Q: What are the two sequences?

A: The target, a DUF3124 domain-containing protein: MKRSRLYHMALVLVVFSLAASSCDETTKGKRPKISDFDNRAAEIKPSDSLQYGSTYLSVYSQIYSFSENAIHDLTATVSFHNTSSSENIIITKADYFNTDGDIIKSYVNTPVYIRPLETLQIVIAEEDEDGGTGGNFIFDWAKAPEKPEPLFEAVMISTVGQQGLSFTTVGRRIQ

The starting design, a 63-residue minibinder: DEIPFGATVLEFEDGERVLVDFDDPDFAALFREDDRLKQPSQVRLYLADRSEPAEATLFWFDQ

Predicted complex (target, then binder):
């Protein structure tokens, strides 16, 4: 077998393997920066006796540093926790707003479920400055009666060289 | 000590306050040399746009 045919066959196998791996699951990386909301559709029936609420969460994609003229970028991880050990919770809206109150993105606009004690996550990368120093989320949610409310938290982190700073915000129910 | 307008400030348990400035060599030296930061440390974080402090963790990446 000529050496050029062997390279062509090896190249085709490598390309096929890479393409198959990319097509089977998520594209780059095995773990997307955000949870997959598309495979969690929830049905809310008119006969369901769900209780509804809305929660506000501060999410800092940036902070001021030593003055009002110095901005530092952060990575923010937004977590949706179902604190019930027994029942699903349903998220009906998850909207991200900038400092001016303008919507940046709607991550959830049709009902999705979160299983008991399950956590879903959205990552706002360090390079994503759209939120500014006053970014925030509004979540609308539904739960079974007499079950605990969902917990929404954000973890902001910065690493510069070998220096780390992290802090959290916790959602506040508004409705 | 007053928090400078528009600044983000860290406050240690002993009451010392430090401005967040990752480009300042003195701030960077804090992470390498300060005994309070030999382990991940909980501090108060005063963000410029909030009236209440957050709890923050300072840590050092060992290479």
């Amino acid at each position: 077998m000529k050496r050029s045919r062997l390279y062509h066959m090896a190249l085709v196998l490598v390309v096929f393997s890479l393409a198959a791996s990319s097509c089977d699951e998520t594209t780059k990386g095995k773990r997307p920066k955000i949870s997959d909301f598309d495979n969690r559709a929830a049905e809310i029936k008119p006969s369901d006796s769900l209780q509804y609420g809305s929660t506000y969460l501060s999410v800092y994609s940036q902070i001021y540093s030593f003055s009002e003229n110095a901005i530092h970028d952060l990575t923010a991880t937004v977590s949706f926790h179902n604190t019930s050990s027994s029942e699903n919770i349903i998220i009906t809206k998850a909207d991200y707003f900038n400092t001016d109150g303008d919507i940046i993105k709607s991550y959830v606009n049709t009902p999705v479920y979160i299983r008991p004690l399950e956590t879903l996550q959205i990552v706002i990368a360090e390079e994503d400055e759209d939120g500014g120093t006053g970014g925030n989320f509004i979540f609308d949610w539904a739960k079974a009666p007499e079950k605990p409310e969902p917990l929404f938290e954000a973890v902001m982190i910065s690493t510069v060289g070998q220096q780390g700073l992290s802090f959290t915000t916790v959602g506040r129910r508004i409705q | 000590d007053e928090i400078p307008f528009g600044a983000t400030v860290l406050e240690f348990e002993d009451g010392e306050r430090v401005l967040v400035d990752f480009d300042d060599p003195d701030f960077a030296a804090l992470f390498r040399e300060d005994d309070r930061l030999k382990q991940p440390s909980q501090v108060r974080l005063y963000l410029a746009d909030r009236s209440e402090p957050a709890e923050a963790t300072l840590f050092w990446f060992d290479q």

Q: Where does the binder sit?

A: It spans two main stretches of the target's strands and loops, Tyr60 to Glu68 and Ile157 to Thr169, and also reaches His72. Binder loops meet the first stretch, while the binder's fourth strand pairs with the second through backbone hydrogen bonds. All structures and binding changes here are computed, and none has been confirmed by measurement.

Q: Each round modifies the best design so far and is compared with it. What does F27Q do to the starting design?

A: The predicted effect is negative. Phe27, in the binder's first helix, only grazes the target's Gln163, as does glutamine. Several packing contacts shift, including the loss of binder Leu58 against target Leu165, so the ring may support the interface indirectly.

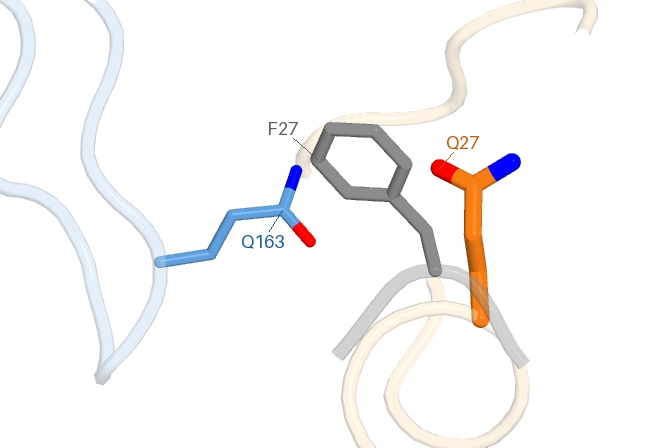
F27Q beside the target's Gln163, with the old side chain gray, the new one orange and target residues blue. Each close-up shows one of several predicted models, with close polar atoms joined by dashes; the text goes by what most predictions agree on, which may be fewer bonds.

Q: What about T8S?

A: It is computed to be neutral and is not kept. Serine preserves this loop position's hydrogen bonds to the backbone of target Tyr64 and Ser65, so threonine's methyl seems dispensable in this design.

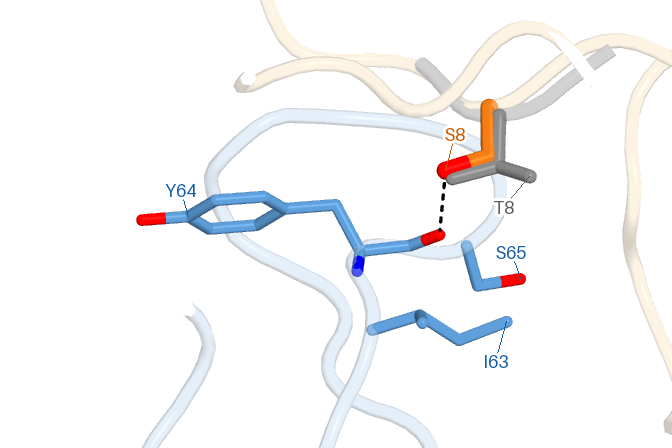
T8S with the target's Ile63, Tyr64 and Ser65.

Q: And F22K?

A: This substitution is computed to be unfavorable. From a binder loop, Phe22 rests against the target's His72, Val160, Gln163 and Leu165. Lysine keeps only His72 and Val160, and binder Val20 loses its backbone bond to target Phe66. A flexible, charged chain probably covers this partly nonpolar patch less well.

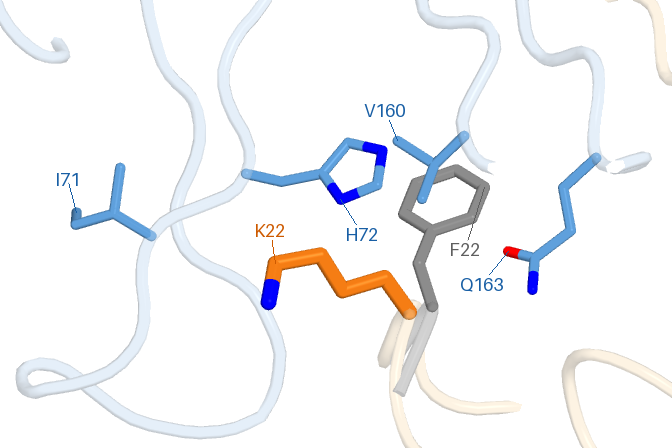
F22K near the target's His72, Val160 and Gln163, with the old binder laid onto the new pose.

Q: How does L58F fare?

A: Its predicted effect is negative. Leu58, on the binder's fourth strand, lies against target Leu165. With phenylalanine, the complex cannot be modelled reliably, so a poor fit for the ring is only a guess.

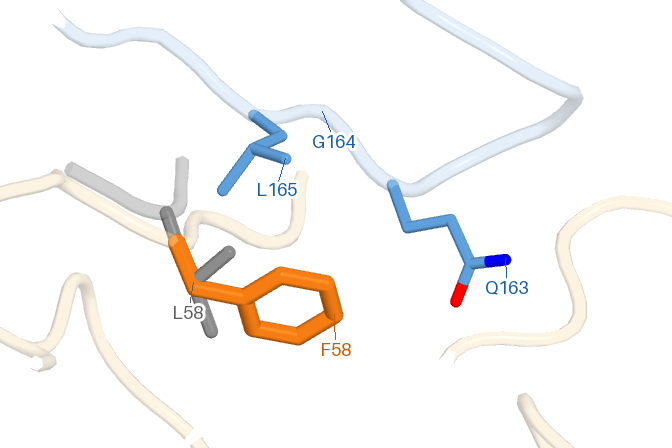
L58F with the target's Gln163, Gly164 and Leu165.

Q: What happens with V20L?

A: The predicted effect is positive, and Leu20 is carried forward. Valine in this binder loop offers just a backbone bond to target Phe66. Leucine keeps it, adds one from its backbone to Ser65, and reaches Ile63 and Leu165. The longer side chain appears to bridge nonpolar residues from both target stretches. Binder Phe22 also gains a backbone bond to target Gln163, although binder Leu47 leaves target Phe167.

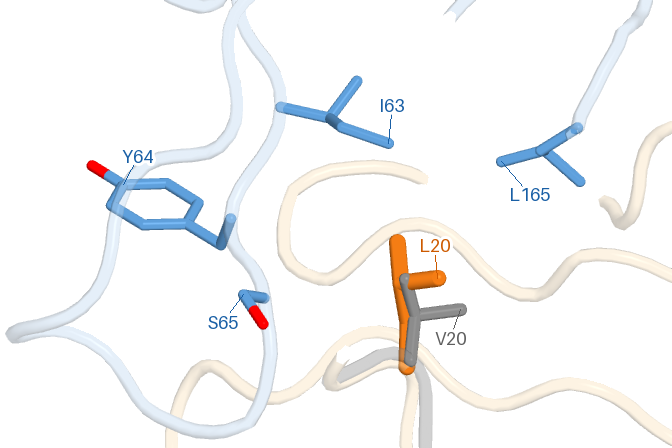
V20L with the target's Ile63, Ser65 and Leu165.

Q: What about G6E together with L47V?

A: The pair is computed to be unfavorable. Both sit in binder loops. Glu6 makes more contact with the target's Tyr64 and Glu68 than glycine does, but brings its negative charge close to that of Glu68, and binder Phe5 loses its hold there. Val47 keeps target Tyr60 but loses Ile63. Repulsion, shorter reach or both could be responsible.

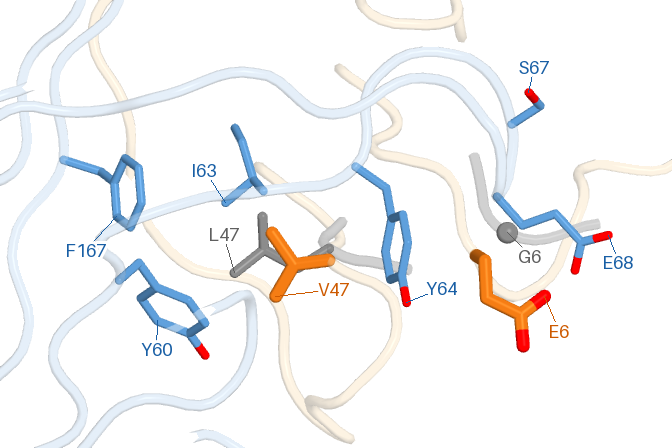
G6E and L47V with the target's Tyr60, Ile63, Tyr64 and Glu68.

Q: And A54L with T57V?

A: Together they are computed to be favorable, and both are kept. On the binder's fourth strand, Leu54 settles against target Phe167, which alanine scarcely reaches, and Ala56 joins it. Val57 retains threonine's backbone bond to target Ser166. Better cover of an aromatic ring and valine's preference for strands are both plausible reasons, and their shares cannot be separated.

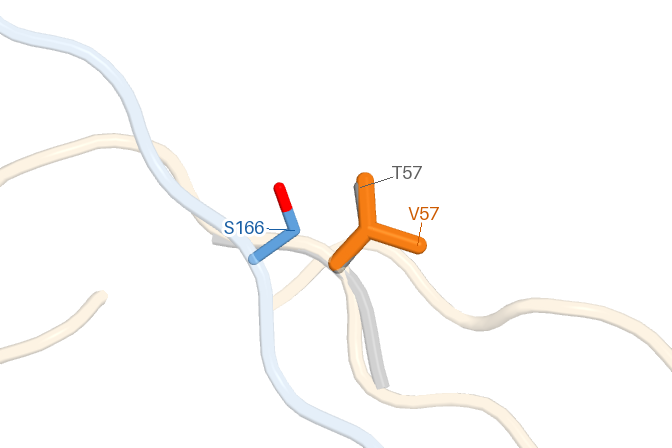
T57V beside the target's Ser166.

Q: What does R32D do?

A: The predicted effect is negative. Neither residue has a lasting target contact from this position in the binder's first helix. Yet binder Leu20 loses target Ile63, and binder Phe22 loses target Gln163. Reversing the charge may disturb the binder's own structure, though the contacts do not show how.

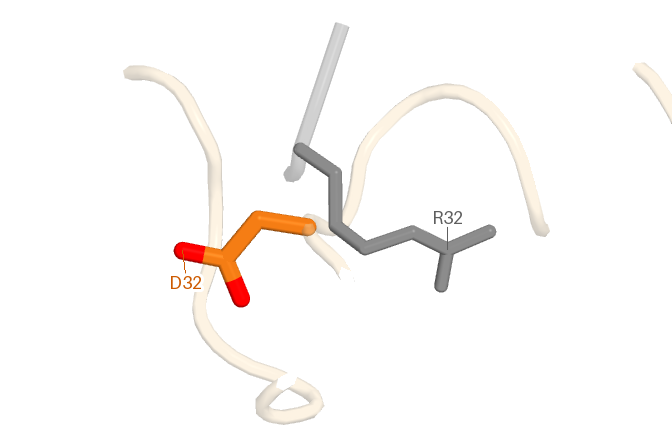
R32D, with no target residue close enough to be drawn.

Q: How about T8S combined with A48P?

A: The predicted effect is neutral, so neither is kept. Ser8 again preserves the bonds to target Tyr64 and Ser65. In another binder loop, Pro48 leans on Tyr64 more than alanine does, without an evident benefit.

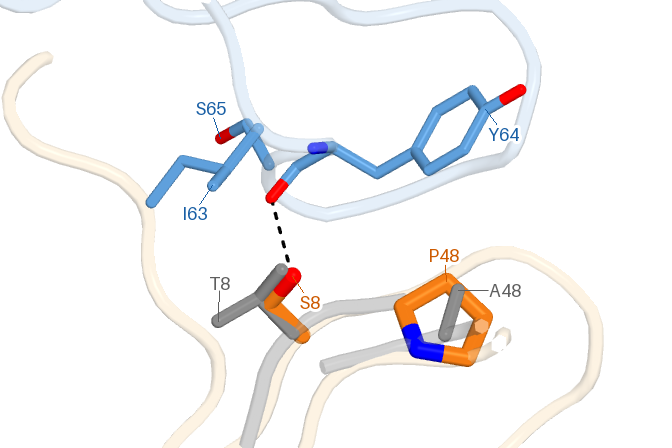
T8S and A48P with the target's Ile63, Tyr64 and Ser65.

Q: What comes of L47G?

A: It is computed to be unfavorable. The binder's Leu47 covers target Tyr60 and Ile63, and glycine holds neither. Binder Arg50 also loses its hydrogen bond to Tyr60. New contacts form elsewhere, but apparently cannot make up for the missing nonpolar side chain and a probably looser loop.

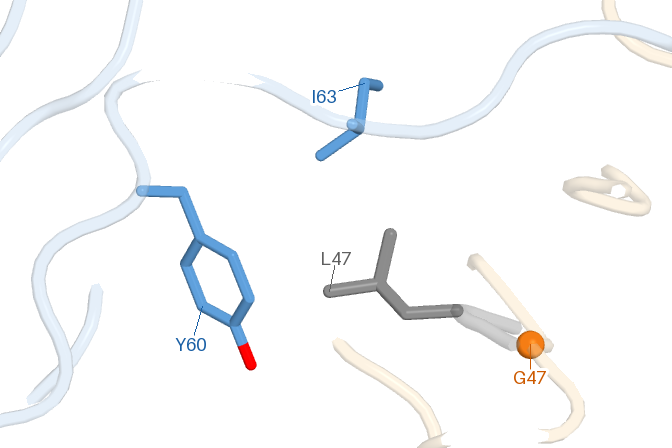
L47G with the target's Tyr60 and Ile63.

Q: And W60Y in the binder?

A: The computed result is essentially unchanged, and tryptophan stays. In the binder's final loop, Trp60 touches target Gln162 and Gln163, while tyrosine touches only Gln162. The smaller ring seems sufficient.

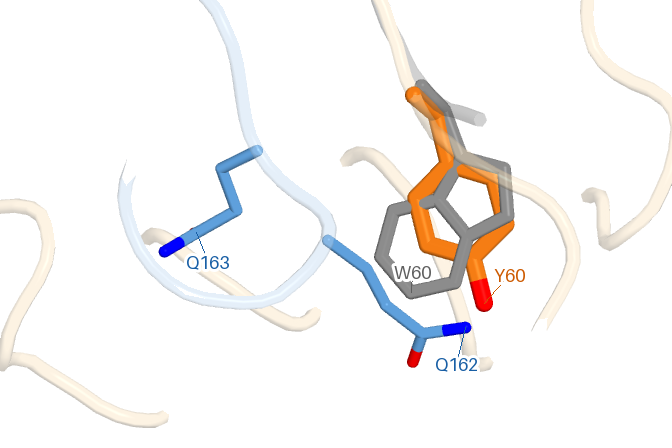
W60Y with the target's Gln162 and Gln163.

Q: What about L19A with F22Y?

A: Their predicted effect is negative. On the binder's second strand, alanine gives up Leu19's contact with target Phe66. Tyr22 retains the target's His72, Val160 and Gln163, but loses Gly164 and the backbone bond to Gln163. The cost could come from uncovering Phe66, accommodating the hydroxyl, or both.

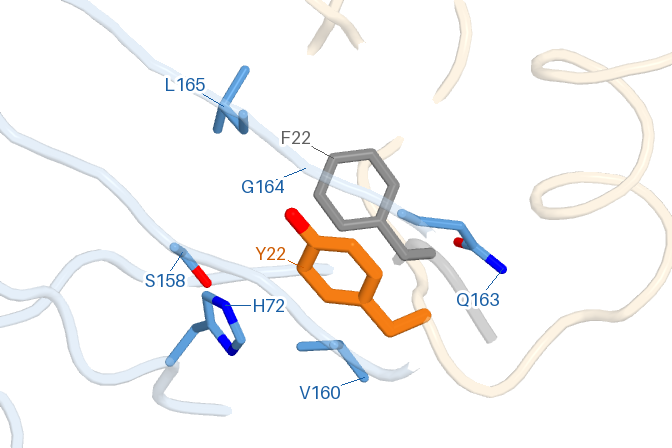
F22Y with the target's His72, Val160, Gln163 and Gly164.

Q: How does F61P turn out?

A: It is computed to be favorable, and Pro61 is carried forward. In the binder's final loop, Phe61 lies against target Thr159 and Gln162, with backbone bonds to Gln162. Proline, which has no amide hydrogen, forms none of those bonds, but keeps the packing and adds Gly164. Binder Phe22 also regains target Leu165. A compact, rigid ring may suit this target loop well enough to outweigh the lost bonds.

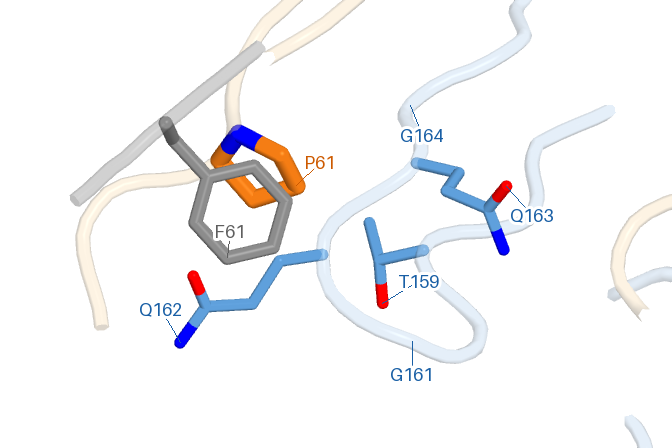
F61P with the target's Thr159, Gln162 and Gly164.

Q: What does T8S do in this design?

A: Here the predicted effect is negative. Ser8 still bonds to target Tyr64 and Ser65, but binder Leu20 trades its hydrogen bond to Ser65 for simple packing. Since the same substitution is neutral earlier, any cost seems to depend on context, and serine's own contacts do not explain it.

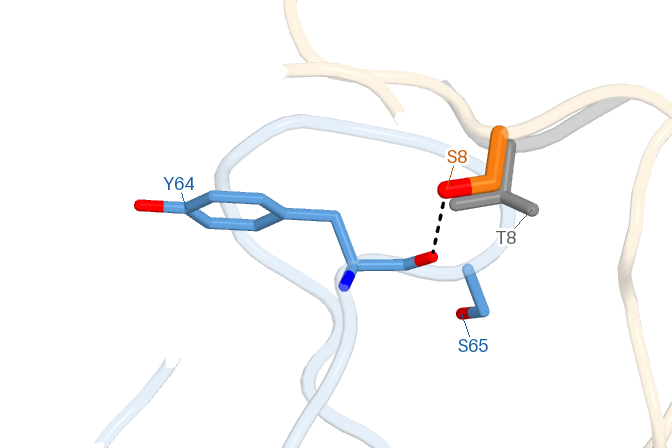
T8S with the target's Tyr64 and Ser65.

Q: And F22T?

A: The predicted effect is strongly negative. Phe22 covers the target's His72, Gln163 and Leu165, whereas threonine only brushes Gln163. Binder Leu20 loses Leu165 too, and binder Phe27 loses Gln163. Together with the lysine result, this suggests that a broad nonpolar ring organizes the surrounding contacts.

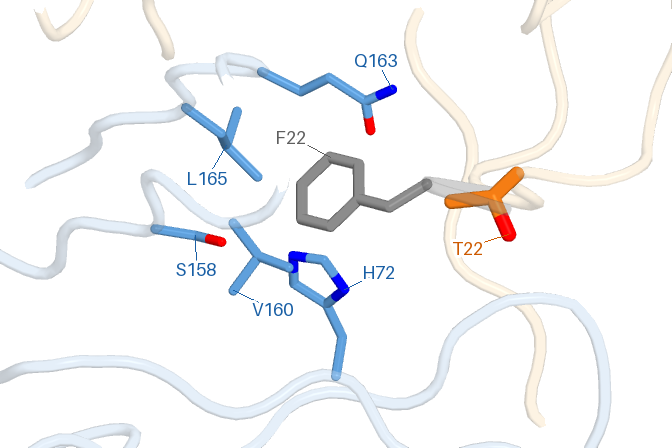
F22T with the target's His72, Gln163 and Leu165.

Q: What happens with L47M and A56N?

A: They are computed to be highly unfavorable. Beforehand, binder Leu47 meets target Tyr60 and Ile63, and binder Ala56 meets target Phe167. No dependable binding arrangement emerges afterward. A polar asparagine beside Phe167 may be a poor match, but methionine could also contribute.

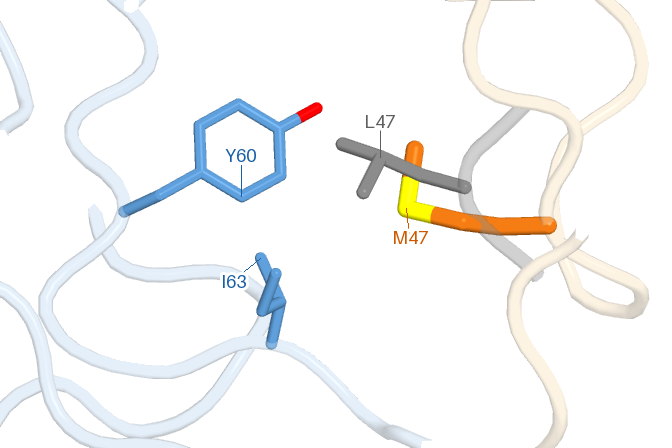
L47M with the target's Tyr60 and Ile63.

Q: What about A28D?

A: It has a large negative predicted effect. In the binder's first helix, the backbone of Ala28 hydrogen-bonds to target Gln163. Aspartate makes only glancing contact with Gln162 and Gln163, and binder Phe22 loses its own bond to Gln163. A larger, charged side chain may keep that glutamine from seating against the binder's backbone.

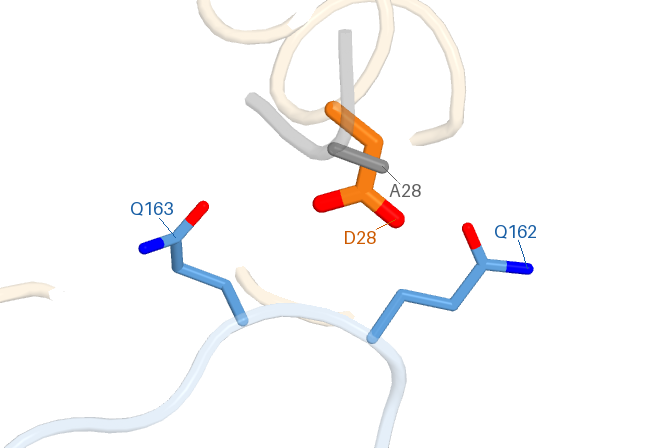
A28D with the target's Gln162 and Gln163.

Q: And D21Y with L58Q?

A: This combination is computed to be very unfavorable. Binder Asp21 touches target Phe66 from a loop, and binder Leu58 meets target Leu165. The variant's placement is too uncertain to read contacts from. Glutamine would weaken a nonpolar pairing at a position where phenylalanine also fares poorly, but Tyr21 may share the blame.

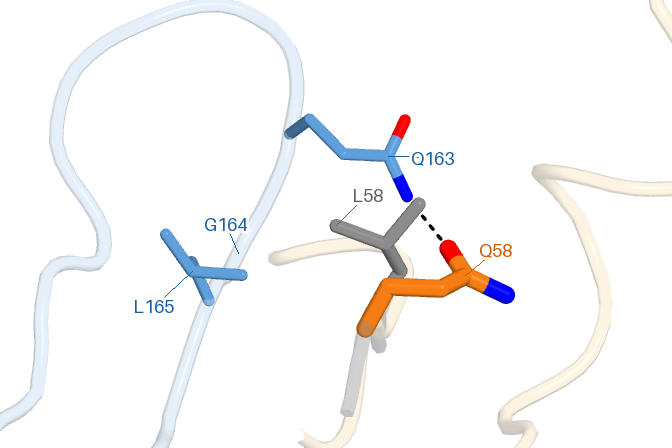
L58Q with the target's Gln163, Gly164 and Leu165.

Q: What does A48P do alone?

A: Its predicted effect is neutral, and alanine stays. Either residue rests on target Tyr64, while binder Leu19 loses target Phe66 in the variant. Proline seems tolerated without adding anything.

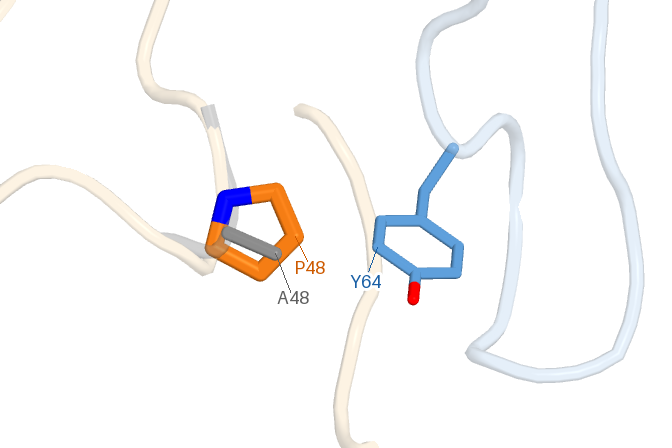
A48P beside the target's Tyr64.

Q: Which design is best overall?

A: The one carrying V20L, A54L, T57V and F61P. It is predicted to bind far better than the starting design, and its interface is modelled with confidence.

Its sequence: DEIPFGATVLEFEDGERVLLDFDDPDFAALFREDDRLKQPSQVRLYLADRSEPLEAVLFWPDQ

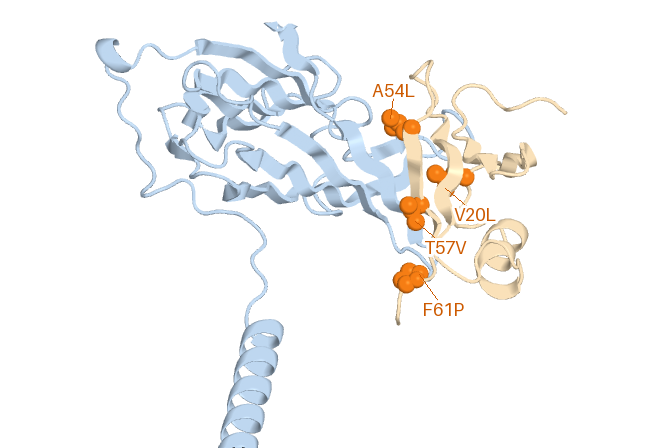
The final complex, with the target pale blue, the binder pale orange and side chains that differ from the start as orange spheres.

Q: What does this target want from a binder?

A: The predictions favor nonpolar side chains fitted around a framework of backbone hydrogen bonds. Binder Phe5, Thr8 and Leu20 bond along the target's Tyr64 to Glu68, while Val57 and Phe59 pair with its Ser166 and Gly164.

For packing, they favor leucine at binder position 20 to bridge target Ile63 and Leu165, phenylalanine at 22 against His72, Gln163 and Leu165, leucine at 47 over Tyr60 and Ile63, and leucine at 58 against Leu165. Leu54 on target Phe167 is favored in combination with Val57, and proline suits position 61. Positions 48 and 60 tolerate the alternatives tried.

They argue against shrinking binder residues 22 or 47, putting lysine at 22 or phenylalanine at 58, and placing aspartate at 28. Evidence against an acid near target Glu68, or polar residues at binder positions 56 and 58, is weaker because it comes from paired substitutions. The predictions also favor keeping binder Phe27 and Arg32, which seem to matter despite little or no direct contact with the target.